Biochemist: The target is translation initiation factor 5A: MDYEVKQIGAGEARKGDTILVDGAPCKITNIDISKTGKHGHAKARIEAVGVLDDKKRIFIASSHDKLEVPLVEKKNAQVLAVTGNHANVMDAETYENFELEIPEELQGQVVEGIQILYWELLGKRIMRQVRAQQ

The starting nanobody, numbered sequentially, is: QVQLQESGGGLVQAGGSLRLSCAASGSIDSRYLTGWYRQAPGKEREFVATIDWDDDIFYADSVKGRFTISRDNAKNTVYLQMNSLKPEDTAVYYCAVDLFTKRRFMRVTSYWGQGTQVTVSS

Structure prediction before any mutation:
């Protein structure tokens, strides 16, 4: 199944943007633009970290190169149960039940009854934040 | 397959200058960047400056206007002229060669020198 992506020029990319690098979704952590483009075309040295695999990637793009930007949907779910490093959750709008892995940085904060923010991208779901109880 | 040797580090007072050299030996059959990274105690290694296969130059924002990278292809040597040095420039400076793929210009591997200490006193 194809997933929706859009394109931006490399000259439009900013730190914090999510882009595809060889098909992997990555968050841009640093961009340095060349000041001495001999052919009138600036280049970007882009550092990005995979949002799924945490792998650091570095690549060079011309300002004219197109970067693929995946659709990221940000959704809320309620935690129904916690087992080890996983949580069974229910989406707050659709009521679909599913399992999410709890990231190490959120361990101990995820307990039954709270809400969490998760991302849906490329057919995958990733727990991102614990939401404060209102 | 590529060996890198840095030189030119040392102790200098704030506002002073140093020139680092990186001599390369061996051969490289790919597109590559040559440049400098640095690592201060307790911090991660950070990018400083690099020069690519088209002689395009990239600088970290923290060193723009103070540092100048240059290359002497006859000597297989890359230089980093560091002016207006500040105590926060204190670090071990590493020369690196980053190899890139031909089609997408993605880094595949890096070769590193042993590092040279730069200490800037206040």
């Amino acid at each position: 199944m194809d997933y929706e992506v859009k394109q931006i020029g490399a000259g439009e990319a900013r730190k914090g943007d999510t882009i595809l690098v060889d098909g992997a979704p990555c968050k841009i952590t640093n961009i340095d633009i060349s000041k001495t483009g001999k052919h009138g075309h600036a280049k970007a040295r882009i550092e990005a970290v995979g949002v799924l695999d945490d792998k650091k990637r570095i690549f060079i793009a011309s300002s004219h190169d197109k970067l693929e930007v995946p659709l990221v949907e940000k959704k809320n779910a309620q935690v129904l149960a916690v087992t080890g490093n996983h949580a069974n959750v229910m989406d707050a709008e659709t009521y679909e039940n599913f399992e999410l892995e709890i990231p190490e940085e959120l361990q101990g904060q995820v307990v039954e009854g709270i809400q969490i923010l998760y991302w849906e991208l490329l057919g995958k779901r990733i727990m991102r934040q614990v939401r404060a109880q209102q | 397959q590529v060996q890198l040797q840095e030189s030119g580090g040392g102790l200098v007072q704030a506002g002073g200058s140093l020139r680092l050299s990186c001599a390369a030996s061996g051969s490289i059959d790919s597109r590559y960047l040559t440049g400098w990274y640095r690592q201060a105690p307790g911090k991660e290694r950070e990018f400083v400056a690099t020069i690519d296969w088209d002689d395009d130059i990239f600088y970290a924002d923290s060193v723009k206007g103070r540092f100048t990278i240059s290359r002497d292809n006859a000597k297989n040597t890359v230089y980093l002229q560091m002016n207006s040095l500040k105590p926060e420039d204190t670090a071990v400076y590493y020369c690196a060669v980053d190899l890139f793929t031909k089609r997408r210009f993605m880094r595949v591997t890096s070769y590193w020198g042993q590092g040279t200490q730069v200490t800037v006193s206040s």

Structural biologist: Every structure and binding outcome here is a prediction from a modelled interface, not a measurement.

Biochemist: What happens with D54P, F100I and R104L in the nanobody?

Structural biologist: D54 and R104 form salt bridges with target K43 and D22, while F100 rests against target F59 and I60. Predicted binding is greatly reduced. No reliable pose emerges, plausibly because two charge pairs disappear together.

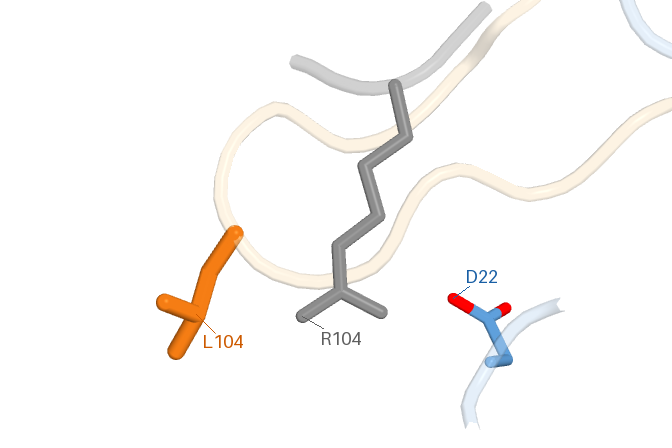
R104L overlaid on the earlier pose near target D22, with the old side chain gray, the new orange and target residues blue. These views use one predicted model apiece and draw its polar contacts as dashes; the description keeps to bonds found in a majority of the models.

Biochemist: What about L33V, D55S and F58V?

Structural biologist: L33 grazes target I60, D55 pairs with target K38, and CDR2's F58 covers target I33, S34, K43 to R45 and I60. The calculation strongly disfavors this design. Its placement is uncertain, but valine probably covers too little of that broad patch.

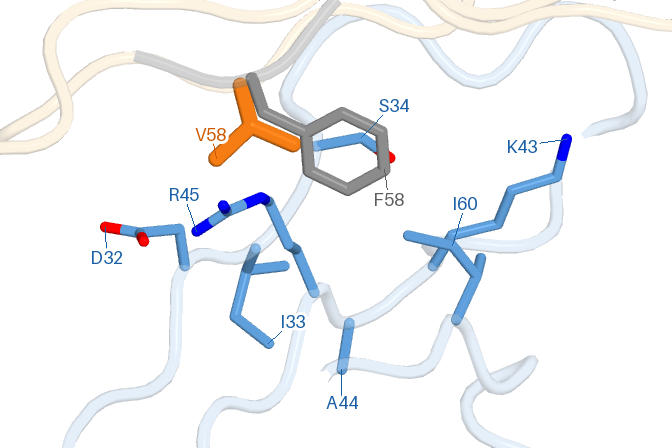
F58V overlaid on the earlier pose beside target I33, K43, R45 and I60.

Biochemist: And W53Y, F58N and Y59N, all in CDR2?

Structural biologist: W53 leans on target I60, F58 covers its patch, and Y59 brushes target D32. This is expected to be a much weaker binder. Without a dependable pose, I can only suspect the loss of two aromatic rings.

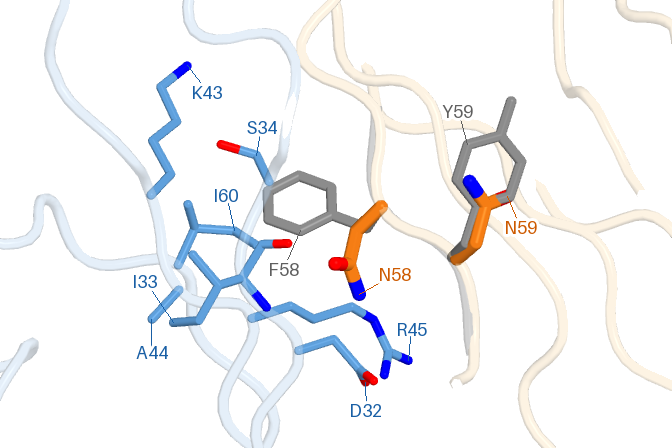
F58N and Y59N overlaid on the earlier pose near target D32, R45 and I60.

Biochemist: How do D54H, I57L and F100Y fare?

Structural biologist: D54 pairs with target K43, I57 skims target S34 and K35, and F100 meets target F59 and I60. Predicted binding is reduced. The pose is unresolved; losing an acid and adding a hydroxyl beside hydrophobic residues could both cost something.

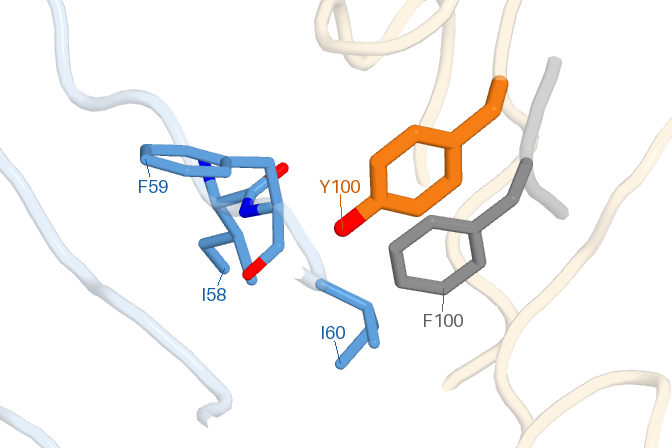
F100Y beside target I58, F59 and I60.

Biochemist: Suppose we take D29F, F58W and F105Y.

Structural biologist: D29 has no lasting contact, F58 spans its patch, and F105 lies against target I60, sharing a backbone hydrogen bond. The design is disfavored by the calculation. No trustworthy pose shows which replacement is responsible.

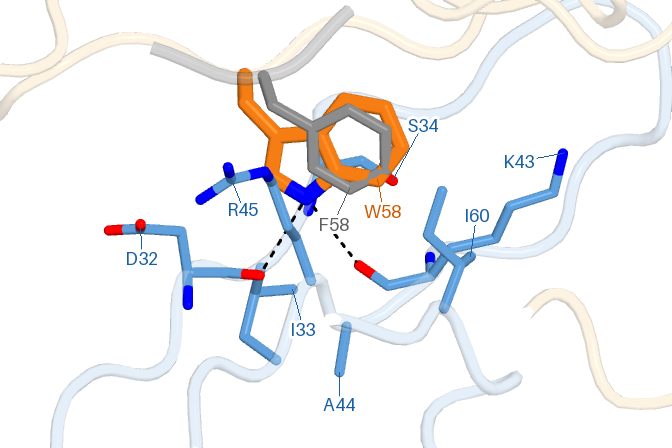
F58W beside target D32, K43, R45 and I60.

Biochemist: What of D52Y, D55S, D56E and R107K?

Structural biologist: D52 and D56 pair with target K43, D55 with target K38, and R107 hydrogen-bonds to target I58, backbone to backbone. Predicted binding is sharply reduced. The model settles on no arrangement, perhaps because CDR2 loses two acids facing those lysines.

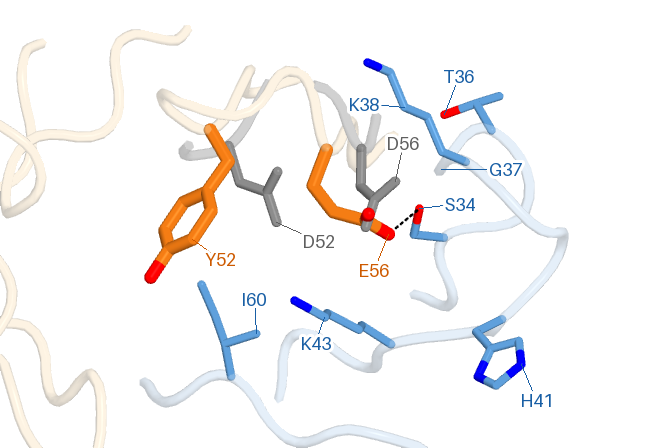
D56E and D52Y near target K38, K43 and I60.

Biochemist: And D55N, I57T and F58W?

Structural biologist: D55 pairs with target K38, I57 skims target S34 and K35, and F58 covers the neighboring strands. A weaker binder is expected. Neutralizing D55 may matter, though the pose is too uncertain to say.

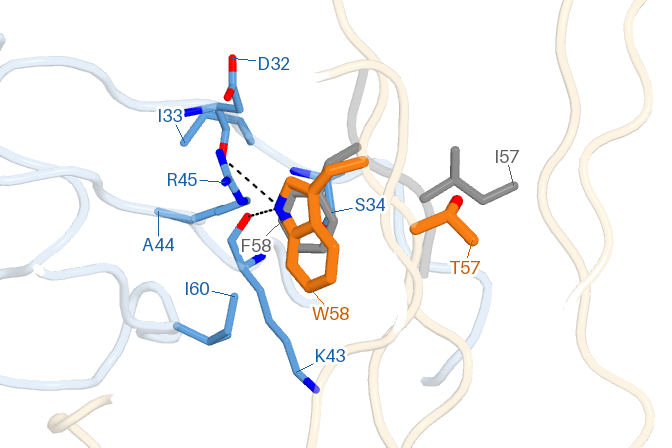
F58W and I57T near target S34, K43 and R45.

Biochemist: What do Y32N, D98S and R107N do?

Structural biologist: Y32 and D98 make no consistent contact, while R107 lies along target I58. Predicted binding is improved, making this the current lead. The pose shifts: S98 hydrogen-bonds to target I58's backbone, framework Y37 meets that residue, and N107 just reaches target D22. Binder D61 also escapes the like charge of target D32. A small, neutral serine may approach the strand more easily than aspartate, but its effect isn't isolated.

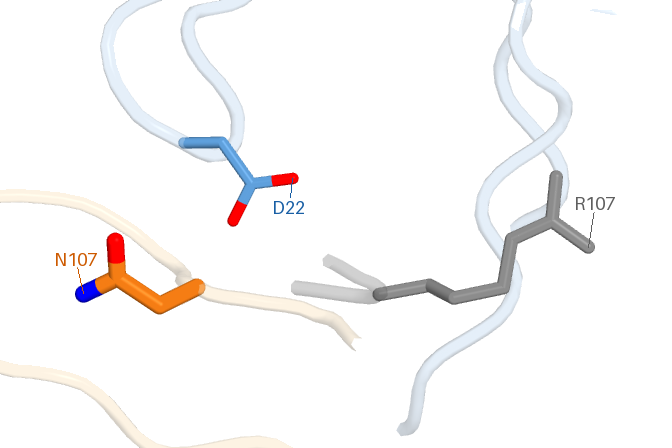
R107N near target D22, with the old binder overlaid on the new pose.

Biochemist: From there, what about D54W, I57Y and V108M?

Structural biologist: D54 touches target K38 and pairs with K43, I57 is uninvolved, and V108 nestles against target V21, R57 and F59. The calculation heavily disfavors the design. It yields no credible pose; lost charge and added bulk are both candidate causes.

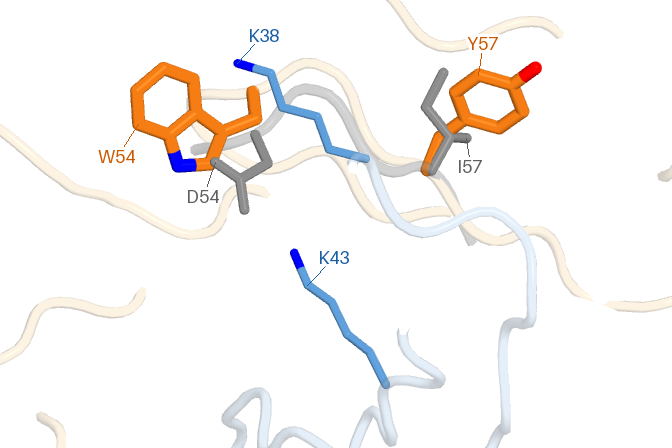
D54W and I57Y overlaid on the earlier pose near target K38 and K43.

Biochemist: How about F58W, R103P, F105P and S110T?

Structural biologist: F58 contacts target D32, S34, R45 and I60, and R103 is free. F105 meets target L20 and G23, while S110 grazes target I58. This is expected to be a stronger binder and becomes the current lead. W58 adds contact with target K43 and a hydrogen bond to target D32's backbone. P103 meets target D65 and L67, and the prolines may stiffen CDR3. Since F58W also appeared in two disfavored designs, its value may depend on the surrounding residues.

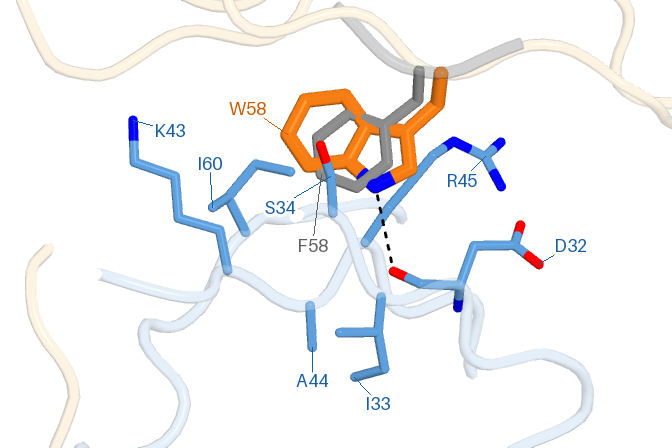
F58W among target D32, S34, K43, R45 and I60.

Biochemist: What follows from W58D, M106N and T110L?

Structural biologist: W58 holds that patch, M106 sits against target V21 and F59, and T110 brushes target I58. Predicted binding is greatly reduced. No pose is dependable, but two hydrophobic contacts turn polar, and D58 could repel target D32.

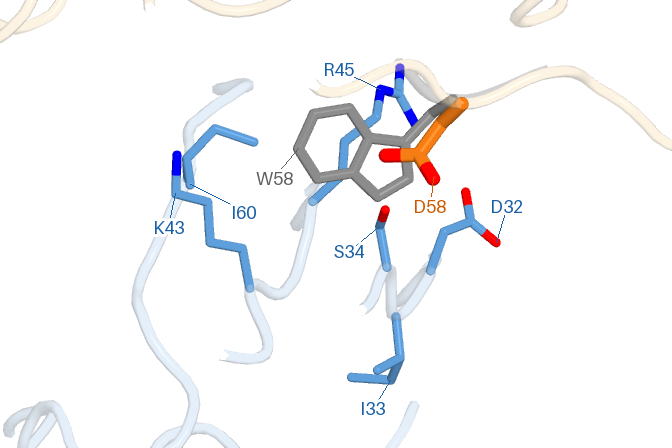
W58D overlaid on the earlier pose near target D32, K43 and R45.

Biochemist: And I28F, F100Y, N107R and V108A?

Structural biologist: I28 makes no regular contact, F100 meets target F59 and I60, N107 grazes target D22, and V108 touches target V21, R57 and F59. The calculation disfavors this design. R107 lies against target D22, but Y100 only brushes target I60, and A108 loses target V21 and R57. Thinner hydrophobic coverage is a likely reason.

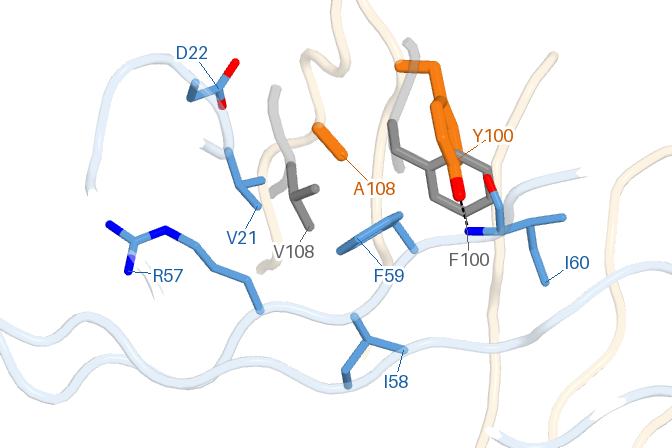
V108A and F100Y near target V21, R57, F59 and I60.

Biochemist: What about R31I, T34M and I57T?

Structural biologist: R31 skims target I60; the other two have no persistent contact. The design is favored by the calculation and becomes the current lead. None of the new side chains engages the target steadily, so the contacts don't directly explain the gain. CDR1 may settle differently, since N32 now touches target F59 and hydrogen-bonds to I60's backbone, while L33 reaches target I58.

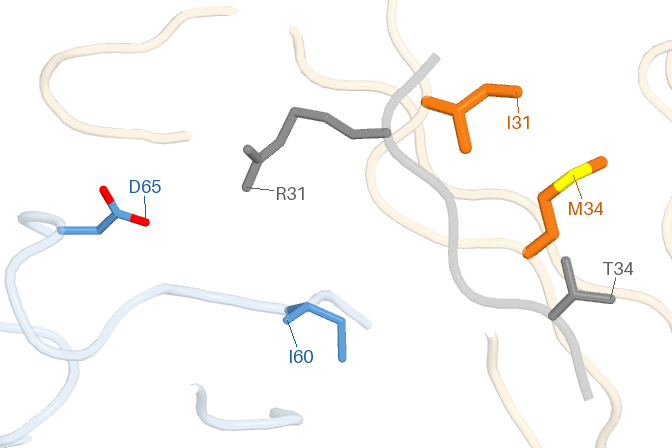
R31I and T34M with target I60 and D65.

Biochemist: How do L33V, D54S and W58Y compare?

Structural biologist: L33 spans target I58 to I60, D54 pairs with target K43, and W58 covers target D32 to S34, K43 to R45 and I60. A far weaker binder is expected. The pose is unreliable; two smaller side chains and a lost salt bridge could each contribute.

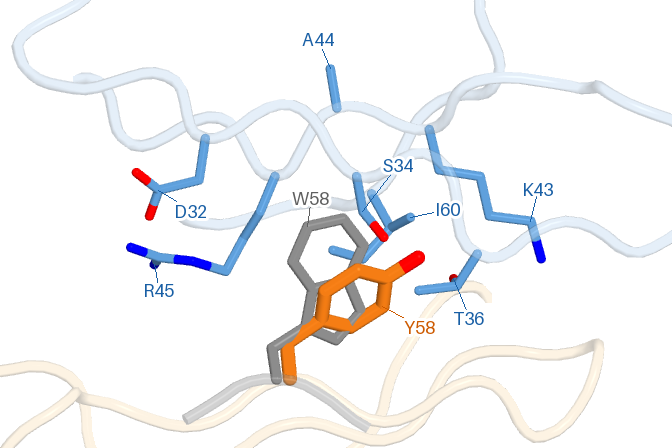
W58Y beside target D32, K43, R45 and I60.

Biochemist: And N32H, T50P, D56F and T109V?

Structural biologist: N32, D56 and T109 hydrogen-bond to target I60, K38 and D22, respectively. D56 also pairs with target K43, and T50 grazes target R45 and I60. Predicted binding is severely reduced. No convincing pose remains, possibly because polar contacts vanish and proline distorts a nanobody strand.

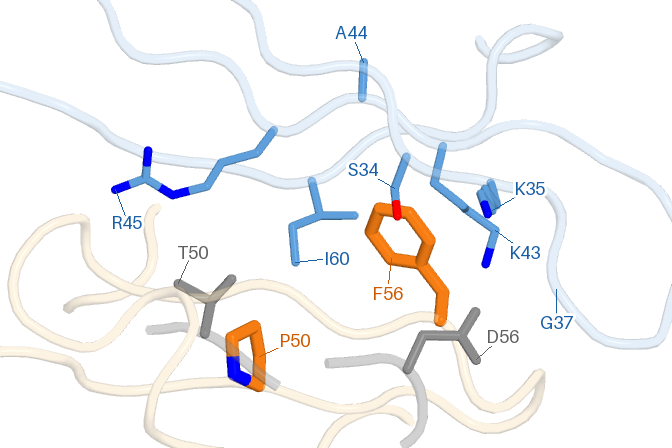
D56F and T50P near target K43, R45 and I60.

Biochemist: What happens with W53D, N107R and T109K?

Structural biologist: W53 rests against target K43 and I60, while N107 and T109 hydrogen-bond to target D22. Predicted binding is essentially unchanged, so the current lead stays. D53 loses contact, R107 and K109 lie against target D22, and R107 pairs with target E68 as K102 lets go. Gains and losses may cancel.

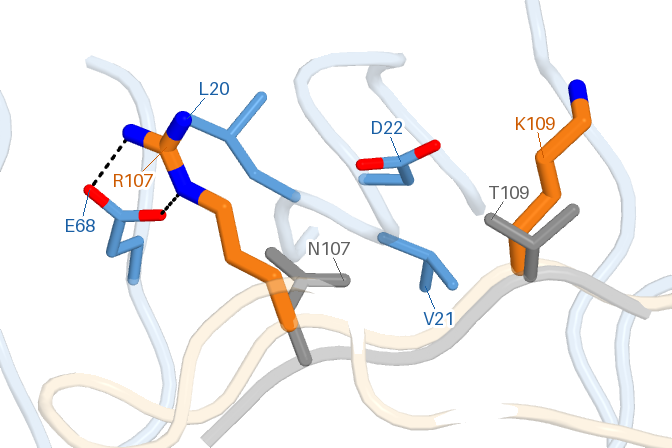
N107R and T109K near target V21, D22 and E68.

Biochemist: And W58I, A96V and S98Y?

Structural biologist: W58 covers its patch, A96 brushes target I58, and S98 hydrogen-bonds to that residue's backbone. The calculation strongly disfavors the design. Its placement is unresolved, but isoleucine offers less surface, and tyrosine may crowd the target strand.

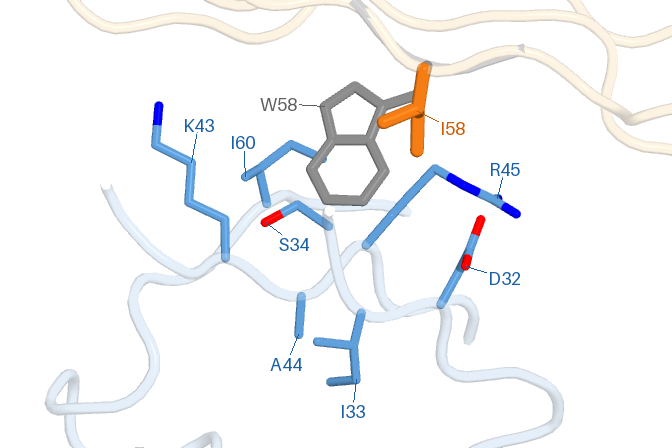
W58I overlaid on the earlier pose beside target D32, K43, R45 and I60.

Biochemist: Which design comes out best overall?

Structural biologist: The one carrying R31I, Y32N, T34M, I57T, F58W, D98S, R103P, F105P, R107N and S110T. Its predicted binding is greatly improved over the start, with moderate confidence in the interface: QVQLQESGGGLVQAGGSLRLSCAASGSIDSINLMGWYRQAPGKEREFVATIDWDDDTWYADSVKGRFTISRDNAKNTVYLQMNSLKPEDTAVYYCAVSLFTKPRPMNVTTYWGQGTQVTVSS

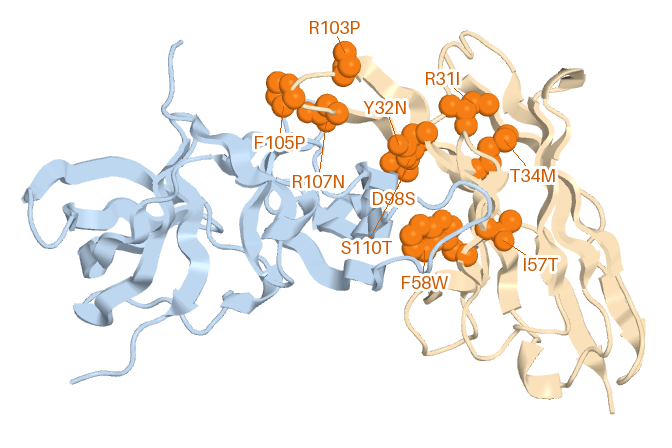
The final complex, with the target pale blue, the binder pale orange and changed side chains as orange spheres.

Biochemist: So what does this target want from a binder?

Structural biologist: The predictions favor a large aromatic at binder position 58, covering the patch around target R45, and aspartates at 52, 54 and 56 around target K43. Along target I58 to I60, they favor hydrophobic L33, M106 and V108, with compact polar N32, S98 and T110 hydrogen-bonding to the backbone. Binder N107 and T109 engage target D22, although basic residues there are tolerated in one combination. Framework Y37, F47 and W112 extend the interface.

Designs that shrink position 58, remove CDR2's acids, or put bulk at 98 are disfavored. Those replacements always come with others, so these preferences remain inferences from combinations.